Designing a minibinder against a Methanohalobium TPR repeat protein

The binder covers a broad, mostly helical surface of a tetratricopeptide (TPR_2) repeat protein from Methanohalobium, where aromatic and aliphatic side chains lie among charged ones. Structures and outcomes here are computed, not measured: each effect on binding reflects how a structure prediction model rated the interface.

Target sequence: MSTNQDNKNNDSINNEEQILLYEKLTNLSEYIENEQFEDALELCNGLLDKYPEYTPVMLSKANVLSFLERYDEALITYDKILELEPENSQVLYAKAITLSKLGNYHDSILILNDLISYDPDNSYYWIARGFNYYDLNQFHDALQDFESAQHLDPENEKLNELVNLLEKEAD

Starting binder, 79 residues in three helices: RRERRRRREAAQRRRFERLDEELDELYEELEEVDDDDEEGRAIRGEIMERIAEVFFDILFLAEYDEAIDEFFDELEDDE

The predicted pose of the binder on its target:
């Protein structure tokens, strides 16, 4: 008698919902590009009311919170994502960056050590760890990490300029 | 569909370009600082802190935008 409901609810998103979801995600992207972060956050929360475990939107929310300098709320959101996806390297990386912005350099380095161990060819991880070492006044370790990133991505002109400036200073 | 991806990619480029321009300005400020005294060293520290924040934003966006693009592509069903 009451058995046909499951066919319509078995998959969570139908065609009409997909089109509406896509429009909202496009609006979210535009808010973020225009630095309308409070509008972006409101849209994220509305989307998560309907799709509470959609990791890209949760990540967008945490990212927007980080741009608003609401770092503790961003970390809570990253940890919720990591409960669902414990080895999500994009979220671990975002968490490491946010910890660095909070001045929690040692905790950030621990995450980045693991990320580098799993993917030593990602220059972003080395650059991020380099800045944490720099903020800890471990300038030799910082330069070693920046140089590792240079070997991985020698076309990163902004990093190359930074390294040149830092090497001049160490003289 | 292709038009929407192009708009996202153009928006991503504009965000990276703004951050690159900020780095250029910060590098110029860093080269102008005279760090022979304590005030100059404090100003240098502030500039370096901002440089690190800009790099963190660039690195953050590079990973974040890839995840969002994959999510949009899965929703568009254009593969």
């Amino acid at each position: 008698m009451s058995t046909n409901q499951d066919n319509k609810n078995n998959d969570s998103i139908n065609n009409e919902e997909q089109i509406l979801l896509y429009e909202k995600l496009t609006n979210l992207s535009e808010y973020i590009e225009n630095e309308q972060f409070e509008d972006a956050l409101e849209l994220c929360n509305g989307l998560l009311d309907k799709y509470p475990e959609y990791t890209p939107v949760m990540l967008s929310k945490a990212n927007v919170l980080s741009f608003l300098e609401r770092y503790d709320e961003a970390l809570i959101t990253y940890d919720k994502i990591l409960e669902l996806e414990p080895e999500n390297s994009q979220v671990l990386y975002a968490k490491a960056i946010t910890l660095s912005k909070l001045g929690n350099y040692h905790d950030s380095i621990l995450i980045l050590n693991d990320l580098i161990s799993y993917d030593p060819d990602n220059s972003y991880y080395w650059i991020a760890r380099g800045f944490n070492y720099y903020d800890l006044n471990q300038f030799h370790d910082a330069l070693q990490d920046f140089e590792s990133a240079q070997h991985l991505d020698p076309e990163n002109e902004k990093l190359n300029e930074l390294v040149n400036l830092l090497e001049k200073e160490a003289d | 569909r292709r038009e929407r991806r192009r708009r996202r990619e153009a928006a991503q480029r504009r965000r990276f370009e703004r951050l690159d321009e900020e780095l250029d300005e910060l590098y110029e400020e860093l080269e102008e600082v005279d760090d022979d005294d304590e005030e100059g060293r404090a100003i240098r520290g502030e500039i370096m802190e901002r440089i690190a924040e800009v790099f963190f934003d660039i690195l953050f966006l590079a990973e974040y935008d890839e995840a969002i693009d994959e999510f949009f592509d899965e929703l568009e069903d254009d593969e």

Each variant carries one binder mutation and is compared with the parent, the best design so far.

1. Binder Tyr64, in a loop, packs against and hydrogen-bonds to target Ser60. What does Tyr64Arg do? Prediction: The modelled interface deteriorates. Arginine only grazes target Ile32 and Gln90, and the Ser60 contacts disappear. A flexible, charged side chain seems to settle poorly here.

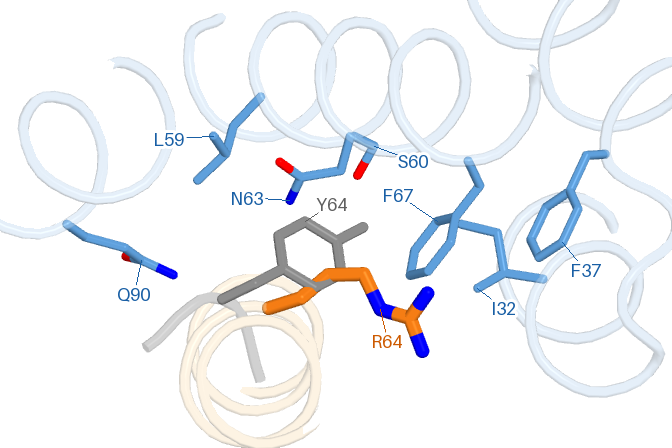
Tyr64Arg near target Ile32, Ser60 and Gln90, with the old side chain gray, the new one orange and target residues blue. Throughout, dashed lines are the polar contacts of just the one model drawn; some don't hold up in repeat predictions, and the text doesn't count them.

2. Phe56, in binder helix 2, rests on target Ile97, Ala128 and Phe131. How does Phe56Met compare? Prediction: It scores about level with the parent and is not kept. Methionine retains Ile97 and Phe131 but loses Ala128, suggesting that a flexible hydrophobic chain can do much of the ring's work.

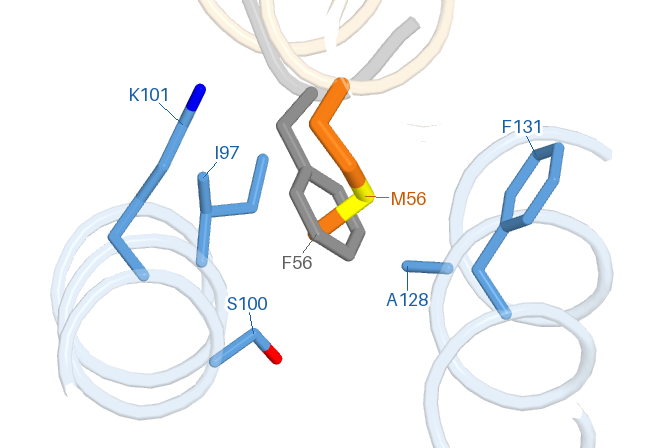
Phe56Met with target Ile97, Ala128 and Phe131.

3. Binder Ala52, also in helix 2, touches target Phe131. What follows from Ala52Trp? Prediction: This variant is a poorer predicted binder. Tryptophan adds target Tyr134 and Asp135, but binder Met48 loses target Leu162 and binder Phe56 loses target Ala128. The bulky ring may hold the helix away from the surface.

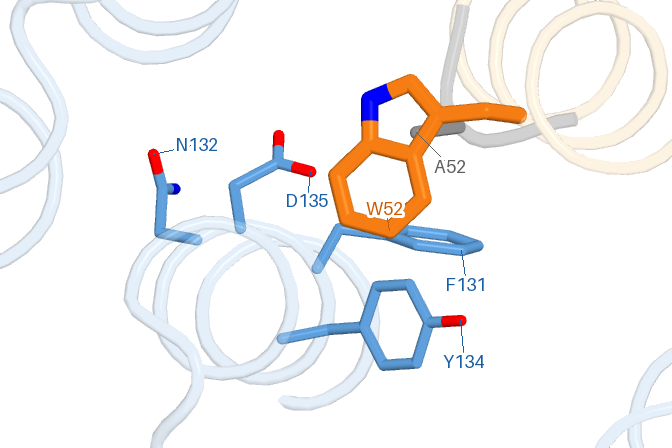
Ala52Trp with target Phe131, Tyr134 and Asp135.

4. Tyr27, in binder helix 1, packs on target Lys158, Glu161, Leu162 and Leu165 and hydrogen-bonds to the Lys158 backbone. What is the effect of Tyr27Trp? Prediction: Predicted binding is weaker. Tryptophan keeps only the packing on Lys158 and Leu162. Tyrosine's shape and hydroxyl probably suit this site better than the wider indole does.

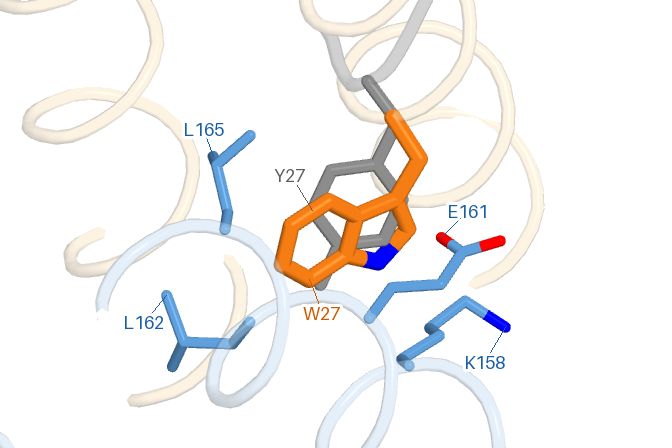
Tyr27Trp with target Lys158, Glu161, Leu162 and Leu165.

5. The parent still has Tyr27 against target Lys158, Glu161, Leu162 and Leu165. How does Tyr27Arg fare? Prediction: It scores far below the parent. The model cannot place the binder with confidence, so no new contacts can be described. Arginine could in principle pair with Glu161, but the site appears to depend on tyrosine's particular fit.

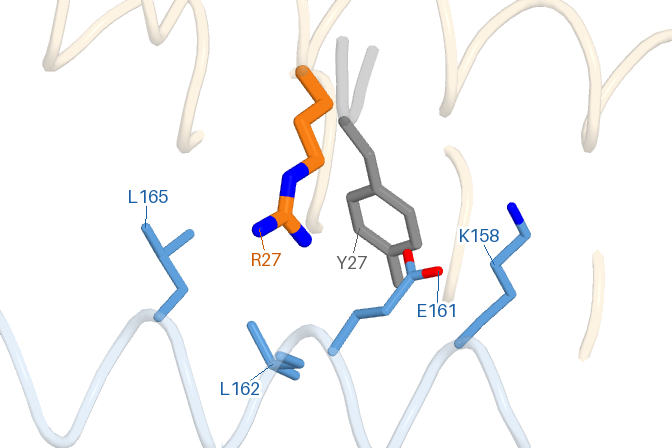
Tyr27Arg with target Lys158, Glu161, Leu162 and Leu165.

6. Binder Tyr64 still sits on target Ser60. What happens with Tyr64Leu? Prediction: Predicted binding is essentially unchanged, and the parent stays. Leucine packs on target Ile32 and Asn63 instead. Taken with the arginine variant, this suggests that the hydrogen bond is dispensable provided an uncharged side chain packs here.

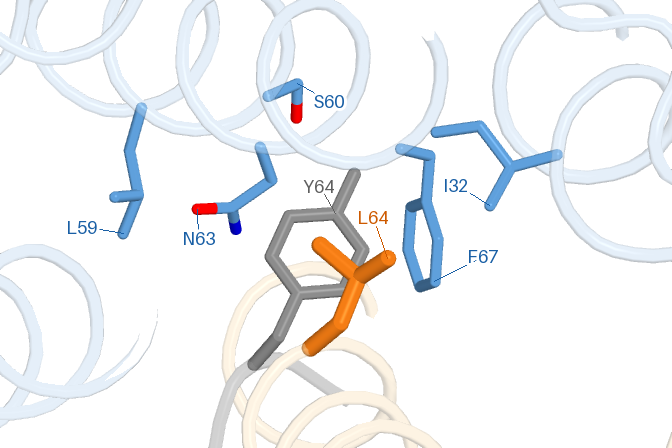
Tyr64Leu with target Ile32, Ser60 and Asn63.

7. Phe71, in binder helix 3, lies on target Leu25 and Tyr54. What does Phe71Val change? Prediction: The modelled interface improves, and this variant becomes the parent. Valine keeps both partners and adds target Pro56. Elsewhere, binder Arg7 forms a salt bridge with target Glu33, while binder Arg15 engages target Glu35 and the Ile32 backbone. The smaller side chain may let the binder seat more closely.

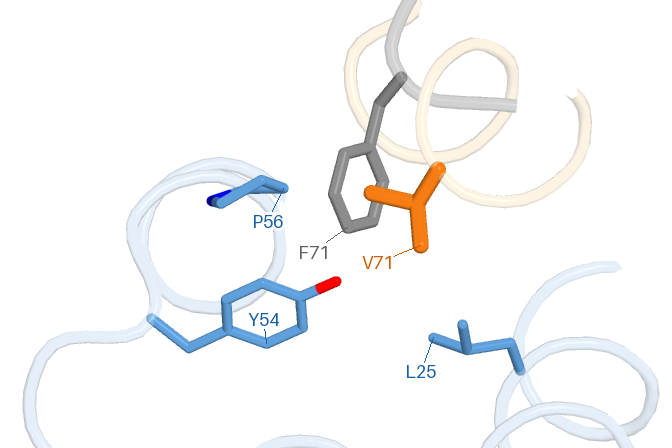
Phe71Val with target Leu25, Tyr54 and Pro56.

8. In the new parent, Leu61 of binder helix 2 contacts target Phe67. How does Leu61Phe perform? Prediction: The two designs score about the same, so leucine stays. Phenylalanine packs on the same residue, and either hydrophobic side chain seems adequate for it.

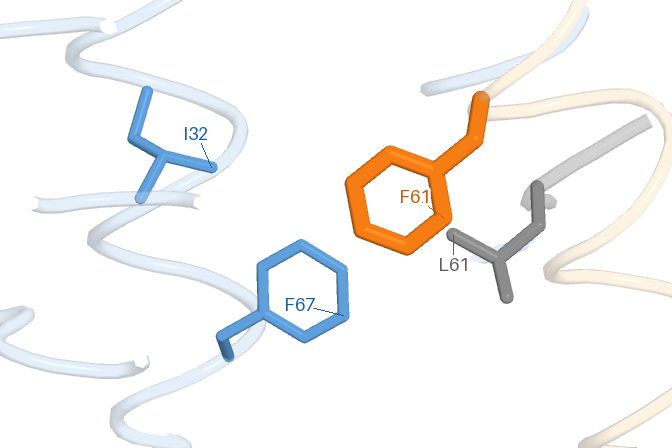
Leu61Phe with target Ile32 and Phe67.

9. Phe55, in binder helix 2, packs against target Phe131, Lys158, Leu159 and Leu162. What comes of Phe55Leu? Prediction: Predicted binding is much weaker. Leucine touches only Phe131, and binder Asp20 also loses its packing on target Lys158. The ring probably spans neighbouring target helices in a way the shorter leucine cannot.

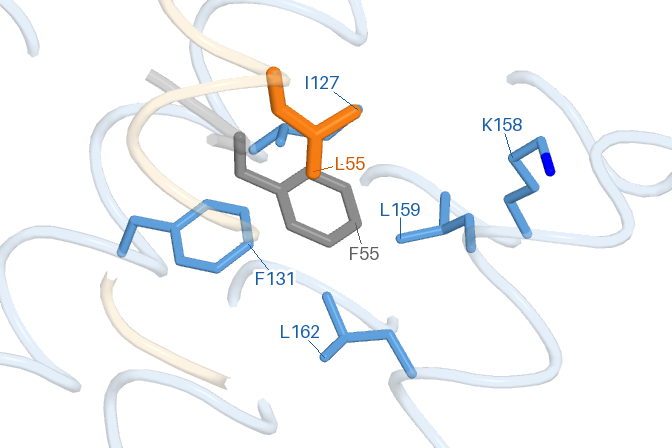
Phe55Leu with target Phe131, Lys158, Leu159 and Leu162.

10. Arg4, near the start of binder helix 1, just brushes target Tyr22 and Ser29. Does Arg4Met make a difference? Prediction: The modelled interface is neither better nor worse to any real degree, and the mutation is dropped. Methionine packs on target Tyr22 and Thr26, but the binder's salt bridges to target Glu33 and Glu35 are lost, perhaps offsetting the gain.

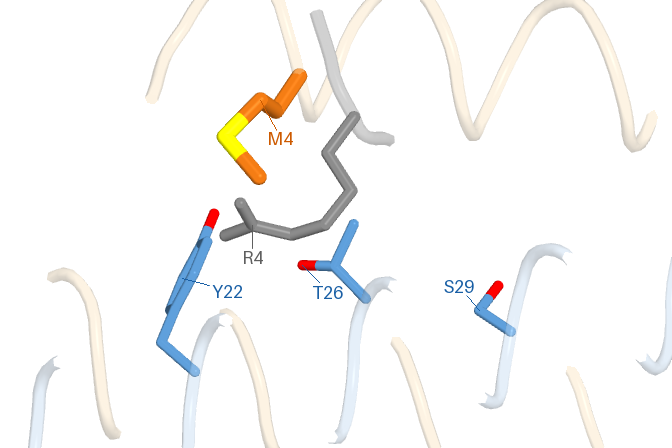
Arg4Met with target Tyr22, Thr26 and Ser29.

11. Glu63, in binder helix 2, packs on target Tyr93. What does the charge reversal Glu63Lys do? Prediction: The variant scores below the parent. Lysine leaves Tyr93 for target Tyr124, and its backbone hydrogen-bonds to target Gln90. The backbone of binder Glu53 loses a hydrogen bond to target Lys101. These contacts do not clearly explain the decline.

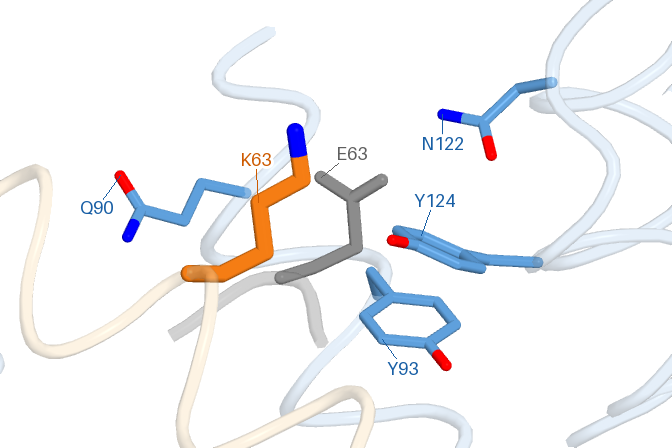
Glu63Lys with target Gln90, Tyr93 and Tyr124.

12. Leu23, in binder helix 1, lies against target Lys158. How does Leu23Glu compare? Prediction: It is a poorer predicted binder. Glutamate still packs on Lys158 and forms a salt bridge with it, as does binder Asp20, while the bridges to target Glu33 and Glu35 disappear. Extra charge pairing may not repay the loss of leucine's hydrophobic cover over the lysine's carbon chain.

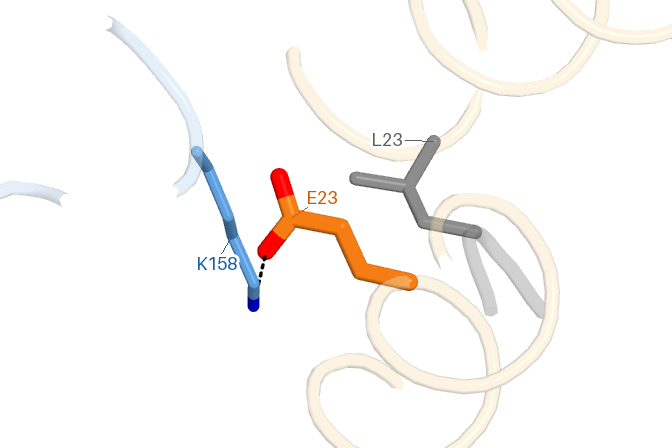
Leu23Glu with target Lys158.

13. Arg15, in binder helix 1, forms a salt bridge with target Glu35 and a hydrogen bond to the target's Ile32 backbone. What results from Arg15Ala? Prediction: Predicted binding holds about steady, and the parent is retained. Alanine packs on target Glu33, and binder Arg4 gains a salt bridge with target Glu23. Arginine's polar contacts here appear replaceable.

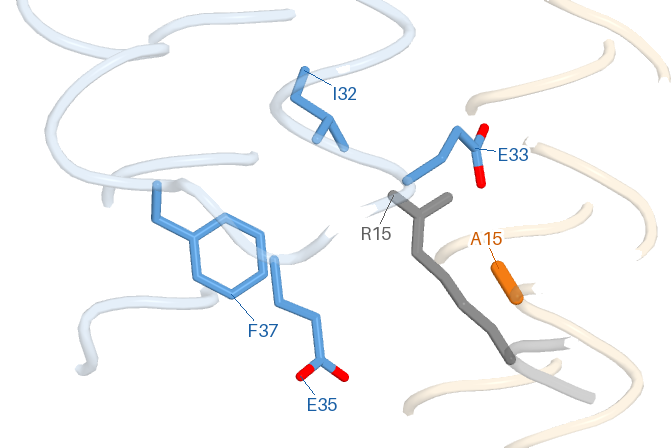
Arg15Ala with target Ile32, Glu33 and Glu35.

14. Ala62, in binder helix 2, touches target Tyr124. What is the effect of Ala62Leu? Prediction: The modelled interface deteriorates. Leucine finds no partner beyond Tyr124, and binder Leu59 loses target Ile97. The added bulk may nudge the helix out of place, although that same contact vanishes with Arg15Ala at no evident cost.

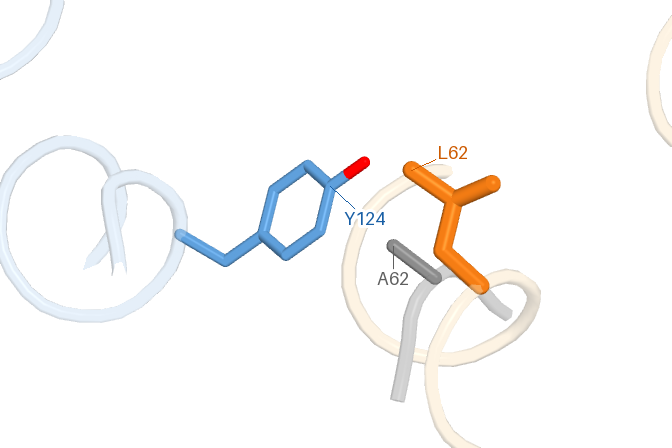
Ala62Leu with target Tyr124.

15. Binder Arg15 still engages target Glu35 and the Ile32 backbone. How does Arg15Gln fare? Prediction: Predicted binding is weaker. Glutamine makes no lasting contact with the target. Since alanine is tolerated, loss of charge alone is an unlikely cause. Glutamine may give up arginine's bonds without gaining the compensating contacts seen with alanine.

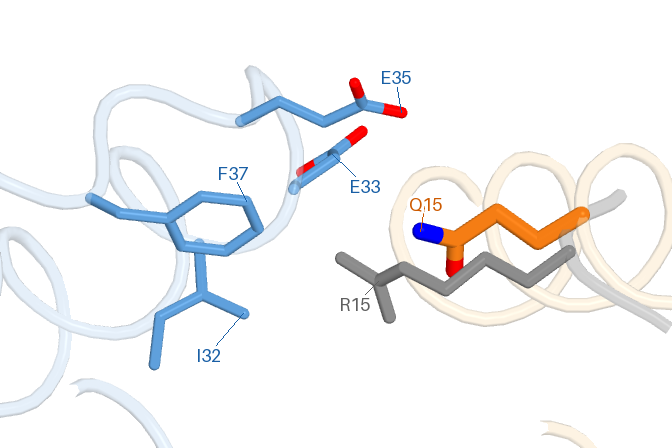
Arg15Gln with target Ile32, Glu33 and Glu35.

16. Phe72, in binder helix 3, packs on target Tyr22, Leu25, Thr26 and Ser29. What does Phe72Leu do? Prediction: This variant is a better predicted binder and replaces the parent. Leucine keeps all of those partners except Ser29, and binder Ile68 now reaches target Pro56 and Val57. Removing the ring probably allows helix 3 to lie closer to the target.

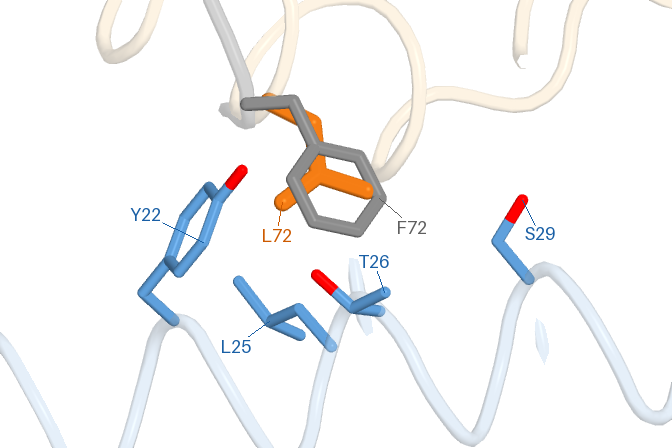
Phe72Leu with target Tyr22, Leu25, Thr26 and Ser29.

The best design carries Phe71Val and Phe72Leu. It scores far above the starting binder, and its interface is modelled with confidence.

Final sequence: RRERRRRREAAQRRRFERLDEELDELYEELEEVDDDDEEGRAIRGEIMERIAEVFFDILFLAEYDEAIDEVLDELEDDE

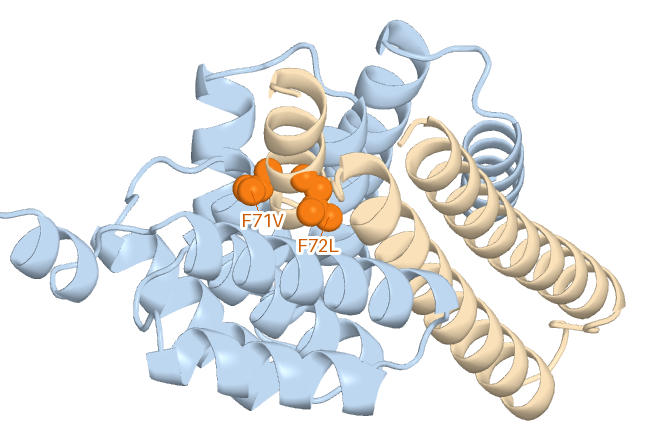
The final complex, with the target pale blue, the binder pale orange and the side chains that differ from the start as orange spheres.

What does this target want from a binder? The predictions favor tyrosine at binder position 27 and phenylalanine at 55, which together cover the target around Phe131, Lys158, Leu162 and Leu165. Every replacement tried at these positions weakens predicted binding. They also favor leucine over glutamate at binder position 23, against target Lys158.

Along binder helix 3, the predictions favor aliphatic side chains over phenylalanine. In the final model, Val71 rests on target Pro56 and Leu72 on target Tyr22, Leu25 and Thr26, while binder Ile68 packs across target Leu25, Leu28, Ser29, Pro56 and Val57.

Binder positions 56, 61 and 64 accept the alternative hydrophobic residues tried, position 4 accepts methionine, and position 15 takes arginine or alanine. The predictions argue against bulk in place of binder Ala52 or Ala62, arginine at 64, lysine at 63 and glutamine at 15. Overall, they favor side chains sized to the surface, and a new salt bridge or extra contact does not by itself make a better predicted binder.